# Antibody Fv variants against a Bacillus DUF3219 family protein

Target, a DUF3219 family protein from Bacillus (residues unprefixed): MELLELNGVRLKMYDCKESAGKNGRVISFILKVTSETYHDIAVLLYEKTFEIKVPKRGLDFRGKITNYYTSVTNLYNKDETGDFFVEMTEI

Starting Fv (heavy chain H:, light chain L:, each numbered sequentially): VH: QVQLQESGAELVRPGASVKLSCKASGYTFTNYNMNWVKQRPGQGLEWIGNINPKAGVINYNQKFKDKATLTVDKSSNTAYIQLSSPTSEDSAVYYCTREELPVLYWGQGTTLTVSA VL: DIQLTQSPALMSASPGEKVTMTCSASSSISLVYWYQQKPRSSPKPWIYLTNKLMSGVPARFSGSGSGTSYSLTISSMEAEDAATYYCQQHYFGLTTFGGGTKLELK

Co-folded model of the target and the binder:
Amino acid sequence: MELLELNGVRLKMYDCKESAGKNGRVISFILKVTSETYHDIAVLLYEKTFEIKVPKRGLDFRGKITNYYTSVTNLYNKDETGDFFVEMTEI
Amino acid sequence: QVQLQESGAELVRPGASVKLSCKASGYTFTNYNMNWVKQRPGQGLEWIGNINPKAGVINYNQKFKDKATLTVDKSSNTAYIQLSSPTSEDSAVYYCTREELPVLYWGQGTTLTVSA
Amino acid sequence: DIQLTQSPALMSASPGEKVTMTCSASSSISLVYWYQQKPRSSPKPWIYLTNKLMSGVPARFSGSGSGTSYSLTISSMEAEDAATYYCQQHYFGLTTFGGGTKLELK
């Protein structure tokens, strides 16, 4: 678990992976969401561009979402966490 | 320009498996989830499921999990839905939609008619 | 499963009238999305994140709500607004639509 900042919003991310793409850095990560937190995360991720900071890795760049999907084990329980996979690419 | 070109209208007999296609252009196919939605004549919209073309991850509406199979062909930028054992209840317009978290952008739809 | 119930199923309005239609969820949700569908056409995105208008949507449209109750409002009906409107929610990769409200020009 690591700190991620998107547009100044602090989030806990899991399984962060860095790579290089055609236009710069690519990161992917998992956000763990619940029924109570899903709204705020969805509103944030719908923004067009992101100021992406990962302090532990010294990352500070501007990017956009280039892939996402959700994976859950029991979607309909109110206590269930969902895994929201996100990939962002530098612009 | 983003375009979703769906296959043409289909008339099938009950029980004859059918596969509908949705060819995407104007965007990077692997960056967006593809959804399928059913609309029976004069009725509302039913979400069938989605597929992530890059990862191959599929989510199904439980109602359709034994009826529909979603696949993609990344080399042709084409998404498919296969319907098993069609009945008259499967007669509908089927839309493919490009998902942009979570707003849906729709193709023109394919009319499937299952004859009695 | 979360179910969305739209009401009324059918309504009509004269030009200039205020129109309000509702989308009710079977349990509390956080966001709804709205689509406009005209006859022989596919649905079009209309309102996202409950209250934000898609590009090109006239300012007379608005969305509101929270919890189990959401609405789409047209401040002054115009002839081009006659259509069927669907609400949608998205929850952990699953999508649910309401049954639709058909709005006719009176």

All structures and effects on binding came from a structure prediction model's assessment of the interface, and none was measured.

## The strand around Y68 and the loops facing it

Step 1 introduced H:N33D + L:G93K, and predicted binding was reduced. H:N33 in CDR-H1 had hydrogen-bonded to the Y68 backbone, which the aspartate only grazed. The lysine in CDR-L3 made its own bond to that backbone and lay against Y68 and T70, but H:N52 and H:E99 lost their bonds to Y68. The new charges may have disrupted a shared polar network. The starting design remained the current lead.

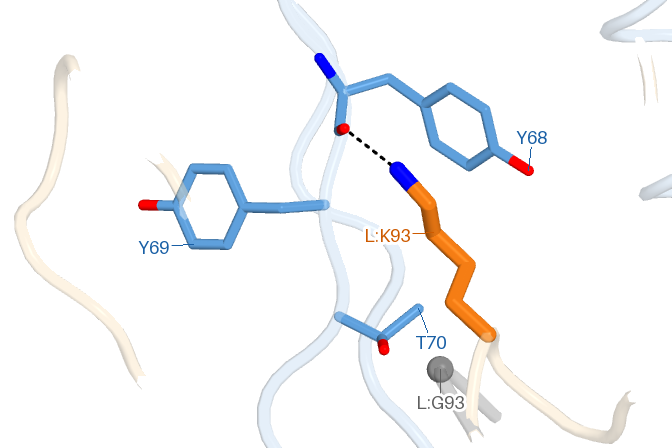
L:G93K near target Y68, Y69 and T70, with the old side chain gray, the new one orange and target residues blue. Here and below, any dashes link polar atoms that lie close in one sampled model; the discussion ignores those that don't recur across predictions.

In step 2, H:N52Q + L:F92R was predicted to weaken binding greatly, and no reliable pose emerged. H:N52 in CDR-H2 had bonded to N67 and the Y68 backbone, while L:F92 in CDR-L3 had rested on V33, T34, T70, V72 and G82. A longer amide could misplace those bonds, and arginine is a poor substitute for a ring on a largely nonpolar patch. Both changes were discarded.

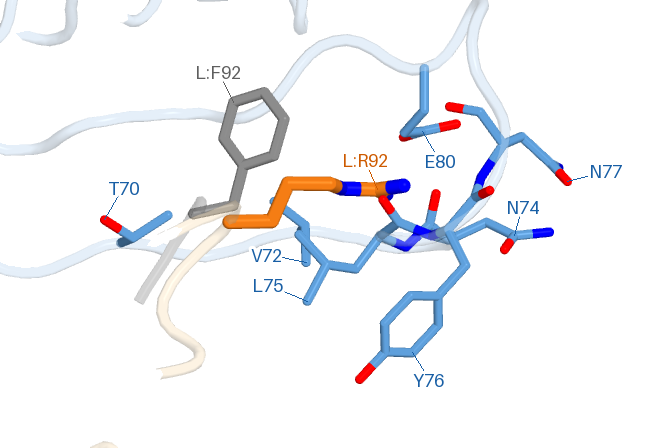
L:F92R laid onto the earlier design's pose, with target T70, V72, Y76 and E80.

Step 3, H:E100S + L:L94V, reduced predicted binding and was set aside. H:E100 in CDR-H3 had only brushed Y46 and Y68, and L:L94 in CDR-L3 had brushed Y76. Neither replacement kept a stable contact, and H:N33 lost its bond to Y68. Such marginal contacts explained little, so an effect on loop shape was possible.

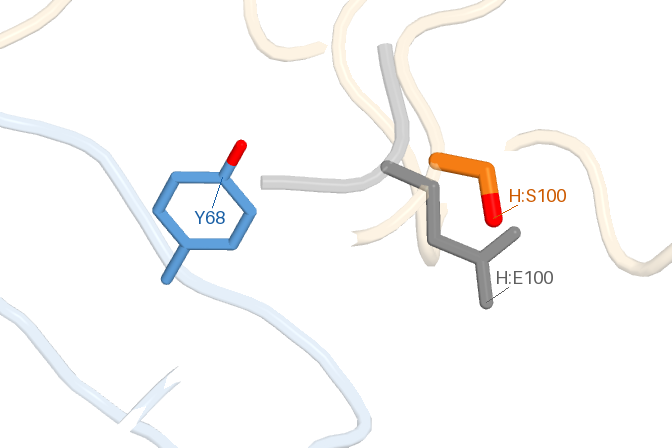
H:E100S beside target Y68.

With H:V57A + H:E99D in step 4, predicted binding was reduced, and the current lead stood. The alanine in CDR-H2 still touched Y69. The aspartate in CDR-H3 kept the hydrogen bond to Y68 but no longer packed against it, and H:L101 lost its hold on L45 and Y68. The shorter acid may have preserved its bond only by displacing the loop.

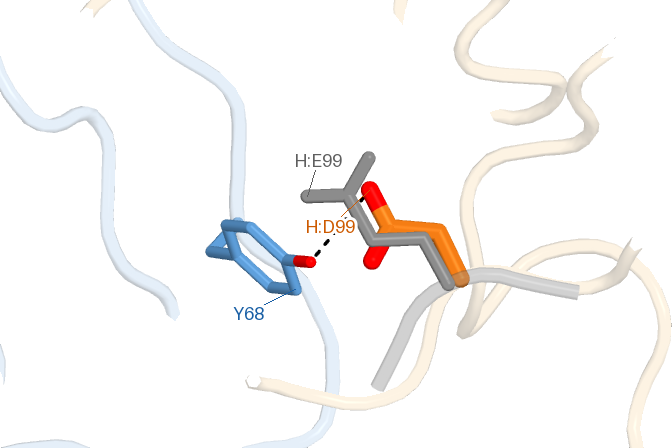
H:E99D beside target Y68.

Step 5 tested H:N33R + L:G93P, which sharply reduced predicted binding and left no credible pose. The asparagine had bonded to the Y68 backbone, and the glycine had lain just within reach of T70. Arginine may have been too large for the site, or proline too restrictive for CDR-L3. Neither was kept.

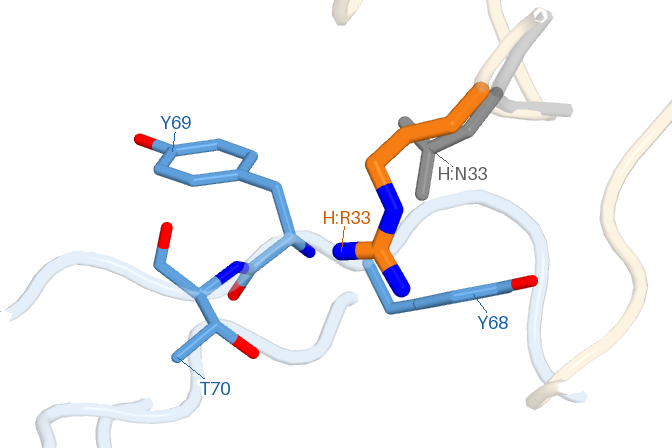
H:N33R superimposed on the earlier design's pose, with target Y68, Y69 and T70.

## The helix from Y38 to Y46 and the adjoining strand

In step 6, H:P102F + L:L31F improved predicted binding. The CDR-H3 proline had scarcely reached Y46, whereas the phenylalanine packed against Y46, Y68 and F84 and bonded to Y68 through its backbone. In CDR-L1, L:F31 extended the leucine's contact with H39 to A42 and V43. New hydrogen bonds also joined the H:L101 backbone to Y46 and H:N59 to the V72 backbone. The rings probably covered nonpolar surface that had been left open, though their contributions were not separated. This variant became the current lead.

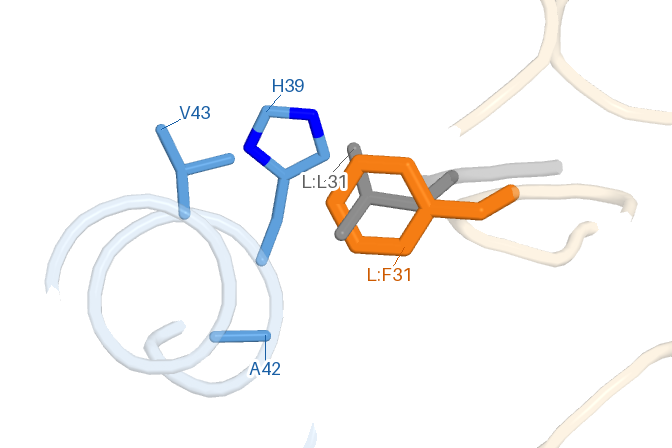
L:L31F against target H39, A42 and V43.

Step 7, H:N52T + L:Y33F, was predicted to weaken binding and was not retained. Threonine stayed against Y69 but made neither of the asparagine's bonds to N67 and Y68. L:Y33 in CDR-L1 had hydrogen-bonded to Y46 in the current lead, and removing its hydroxyl ended that bond. Either polar loss could have accounted for the result.

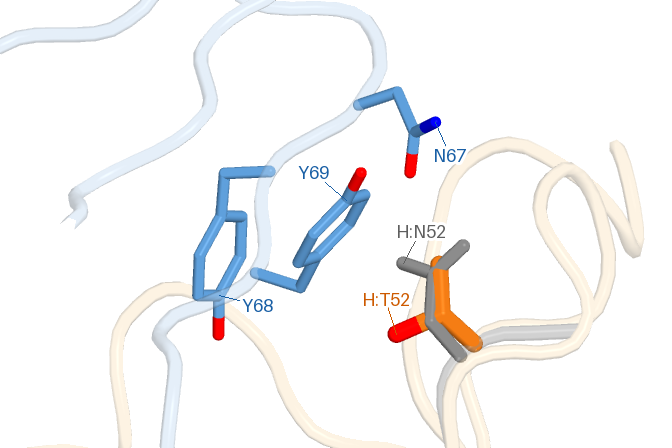
H:N52T beside target N67, Y68 and Y69.

For L:S30E + L:H90S in step 8, predicted binding was essentially unchanged, so the current lead was kept. The glutamate in CDR-L1 retained contact with H39 but not Y38. The serine in CDR-L3 lost the backbone bond that L:H90 had made to Y38, while L:F92 gained contact with S35. This edge of the interface appeared tolerant.

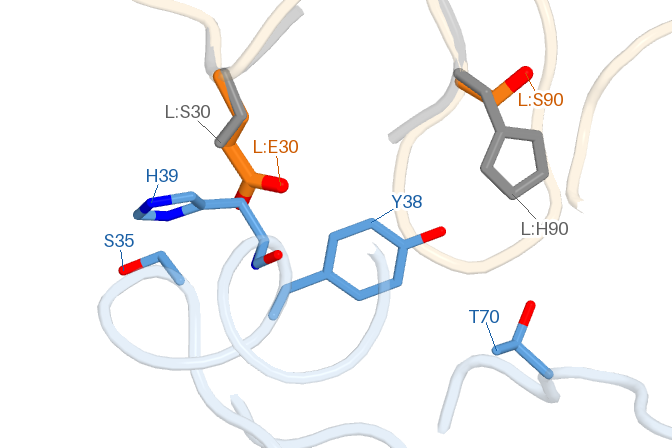
L:S30E + L:H90S near target S35, Y38, H39 and T70.

Step 9 brought in H:N31E + L:S28V, and predicted binding was improved. The glutamate in CDR-H1 rested on T66 as the asparagine had, and neither serine nor valine at the CDR-L1 site engaged the target consistently. Elsewhere, H:F102 gained Y38 and T70 and H:V103 reached Y46, while H:N59 lost its bonds to the target backbone. The changed residues' own contacts did not explain the gain. Both changes entered the current lead.

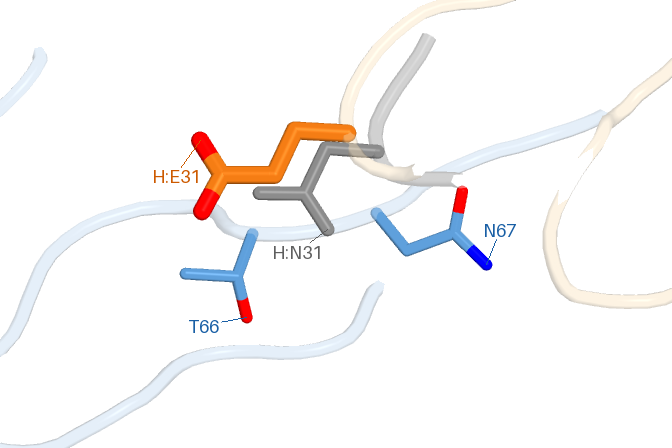
H:N31E near target T66 and N67.

In step 10, H:E99F + L:Y48F reduced predicted binding substantially and was dropped. H:F99 made no lasting contact where the glutamate had bonded to and packed against Y68, whereas framework residue L:F48 still lay on Y46. The pose shifted, and H:N33 and H:N52 lost bonds to Y68 and N67, respectively. Together with step 4, this suggested that both the length and the polar tip of H:E99 mattered.

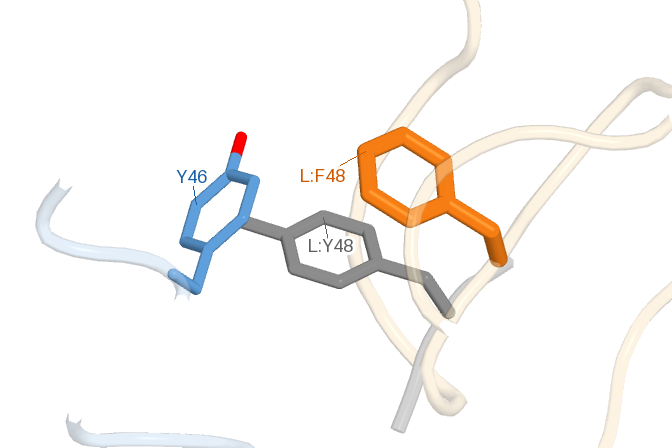
L:Y48F against target Y46.

## CDR-H2 and the margins of the interface

Step 11, H:A55F + L:H90N, left predicted binding about the same, and neither change was adopted. The CDR-H2 alanine had touched only Y69, while the phenylalanine also covered N67 and F85. L:N90 still hydrogen-bonded to Y38, as the histidine had. The broader packing brought no net benefit, perhaps because H:K54 lost contact with N67 and H:V103 with Y46.

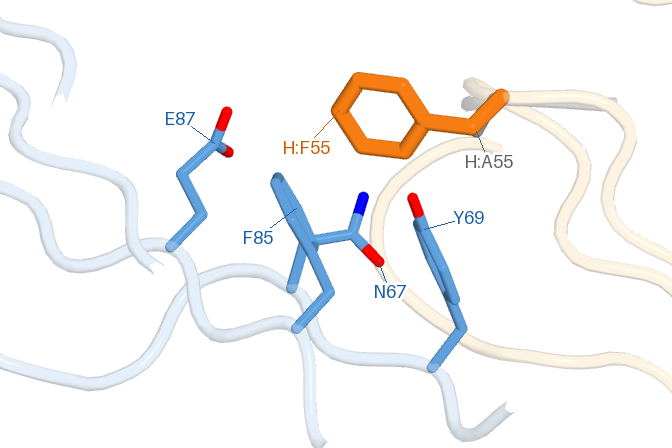
H:A55F with target N67, Y69, F85 and E87.

Predicted binding was reduced by H:A55S + L:Y33F in step 12, leaving the current lead in place. Serine touched Y69 much as alanine had, while L:F33 lay against Y46 without the tyrosine's hydrogen bond. This change had also accompanied a decline in step 7, suggesting that the hydroxyl was useful, although it was never removed alone.

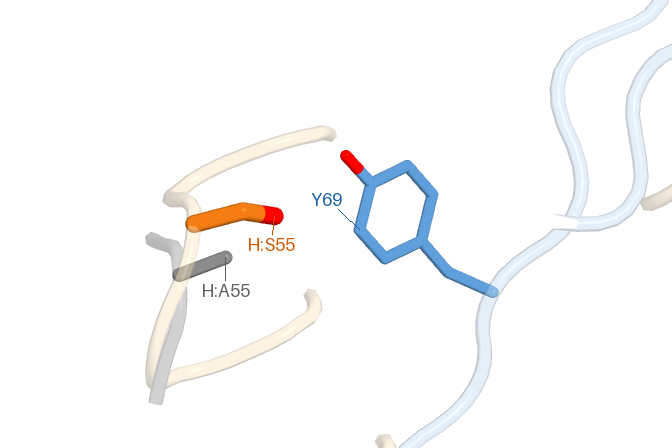
H:A55S beside target Y69.

Step 13 combined H:N52L + H:V57D, which was predicted to weaken binding severely and gave no dependable pose. Leucine could not form the asparagine's side-chain bonds to N67 and Y68, and aspartate put a charge where valine had met the Y69 ring. Both plausibly mismatched this strand, and neither was carried forward.

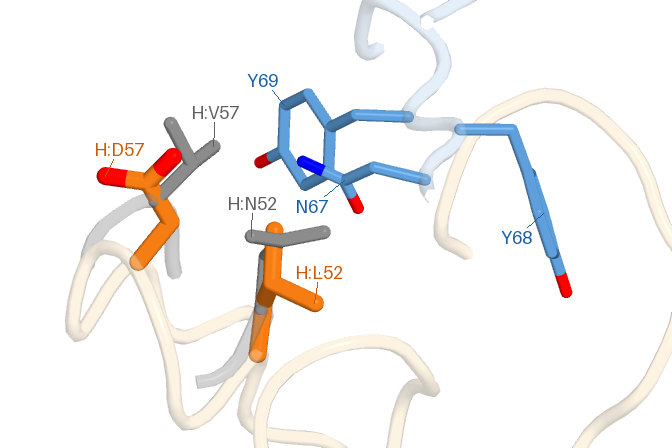
H:N52L + H:V57D near target N67, Y68 and Y69.

In step 14, H:N33T + L:S27Q left predicted binding virtually unchanged and was not taken up. Threonine lost the bond to the Y68 backbone. In CDR-L1, glutamine bonded to N77, whereas serine had only skimmed Y76. Either the two effects offset each other, or a small neutral residue could replace H:N33 at little cost.

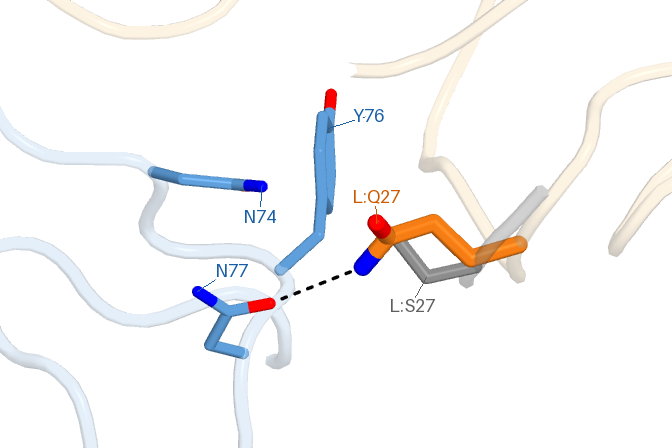
L:S27Q near target N74, Y76 and N77.

Step 15, H:A55F + L:T95S, was predicted to strengthen binding. The phenylalanine again spread from Y69 onto N67 and F85, and hydrogen bonds again linked the H:T30 backbone to N67 and H:N59 to the T70 backbone. Neither L:T95 nor L:S95 in CDR-L3 held a contact with the target. The contrast with step 11 could have reflected the retained L:H90 or an indirect effect of the serine, so the ring alone could not be credited. The pair joined the current lead.

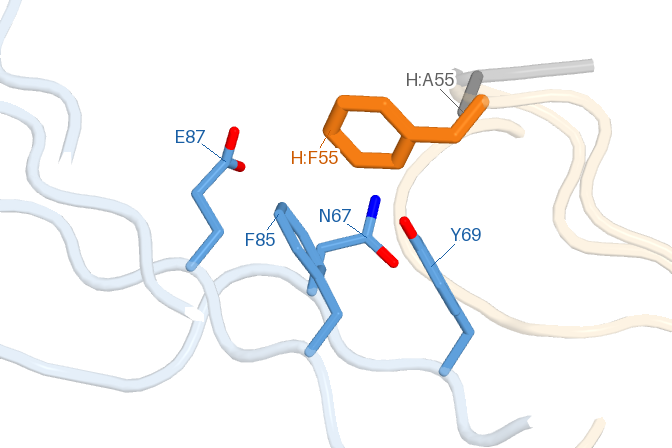
H:A55F alongside target N67, Y69, F85 and E87.

## The helix–strand junction and nearby polar sites

With H:F102V + L:L49F in step 16, predicted binding was markedly reduced, and the current lead was retained. H:F102 had packed against A42, L45, Y46, Y68 and F84, but valine only grazed Y38 and Y68 and lacked the backbone bond to Y68. In CDR-L2, L:F49 added A42 and V43 to the leucine's contact with Y46. That extra helix coverage apparently could not compensate for emptying the space between helix and sheet.

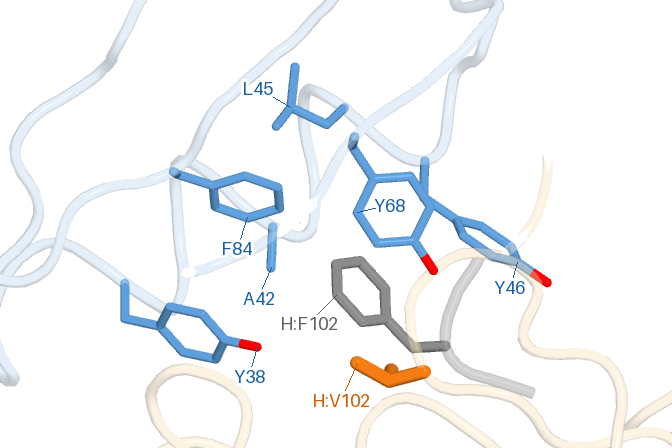
H:F102V among target Y38, A42, L45, Y46, Y68 and F84.

Step 17, H:N33F + H:K54H, also greatly reduced predicted binding and was discarded. H:F33 traded the bond to the Y68 backbone for packing on Y68 and Y69, while histidine in CDR-H2 lost the lysine's salt bridge to E87. H:N52 and H:E99 stopped packing against Y69 and Y68, respectively. Since threonine had been tolerated in place of H:N33, crowding or the missing salt bridge seemed likelier causes than the lost hydrogen bond.

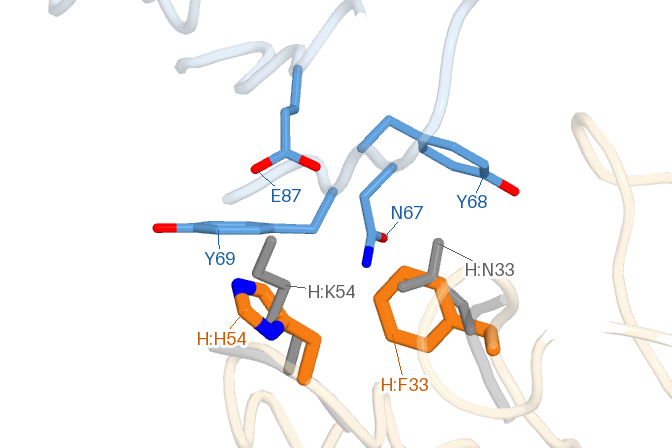
H:N33F + H:K54H near target N67, Y68, Y69 and E87.

In step 18, H:F102G + L:Y91H was predicted to weaken binding considerably, and neither change was kept. Glycine gave up the ring's packing and the backbone bond to Y68, and H:L101 lost L45. In CDR-L3, histidine lost the tyrosine's contact with S35 and only brushed Y38 and E80. As in step 16, the outcome was consistent with a need for bulk at H:102.

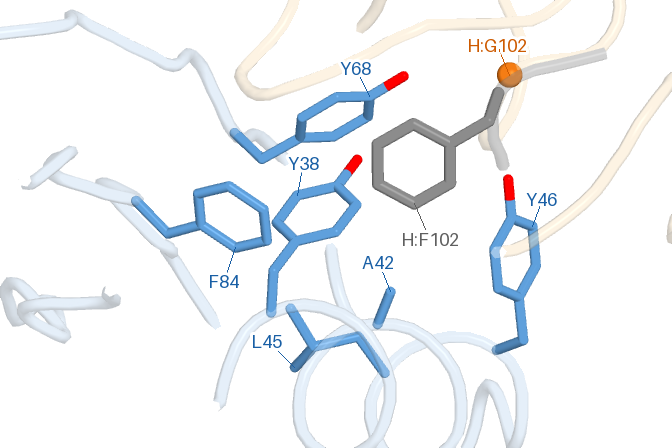
H:F102G among target Y38, A42, L45, Y46, Y68 and F84.

## What the target wants from a binder

The best design, from step 15, carried H:N31E + H:A55F + H:P102F + L:S28V + L:L31F + L:T95S. Its predicted binding was greatly improved over the start, and its interface was modelled with confidence.

Final Fv: VH: QVQLQESGAELVRPGASVKLSCKASGYTFTEYNMNWVKQRPGQGLEWIGNINPKFGVINYNQKFKDKATLTVDKSSNTAYIQLSSPTSEDSAVYYCTREELFVLYWGQGTTLTVSA VL: DIQLTQSPALMSASPGEKVTMTCSASSVISFVYWYQQKPRSSPKPWIYLTNKLMSGVPARFSGSGSGTSYSLTISSMEAEDAATYYCQQHYFGLSTFGGGTKLELK

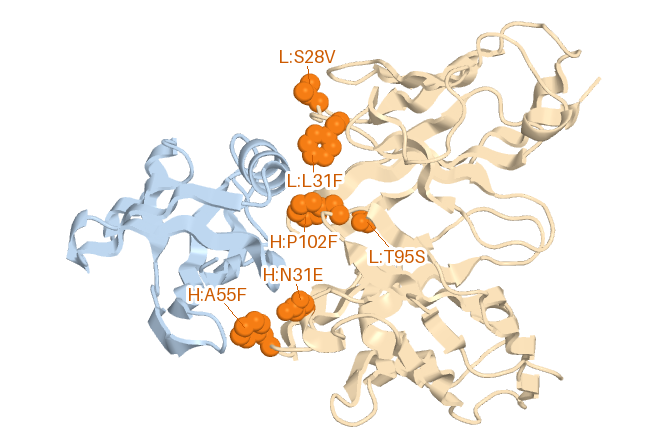
The whole final complex, with the target pale blue, the binder pale orange and side chains that differ from the start as orange spheres.

Because changes were always paired, preferences at single positions remained inferences. The predictions favored large nonpolar side chains on the helix and adjoining sheet, particularly an aromatic ring at H:102 among A42, L45, Y46, Y68 and F84. Flanking it were H:L101 on L45 and Y46, L:F31 on H39 and V43, and L:F92 on the patch around V33 and V72. Nonpolar residues at H:55 and H:57 suited Y69.

They also favored well-placed polar groups: asparagine at H:52 for N67 and the Y68 backbone, glutamate at H:99 for Y68, tyrosine at L:33 for Y46, and lysine at H:54 for E87. H:33 appeared to need a small neutral side chain, and L:93 was best left as glycine among the residues tried. L:27, L:30 and L:90 seemed more permissive.

The predictions argued against shrinking H:102, replacing H:N52 or H:E99, removing the L:Y33 hydroxyl, placing bulk or charge at H:33, and putting charges on nonpolar surfaces at H:57 or L:92. New contacts did not reliably improve predicted binding, especially when established ones were lost.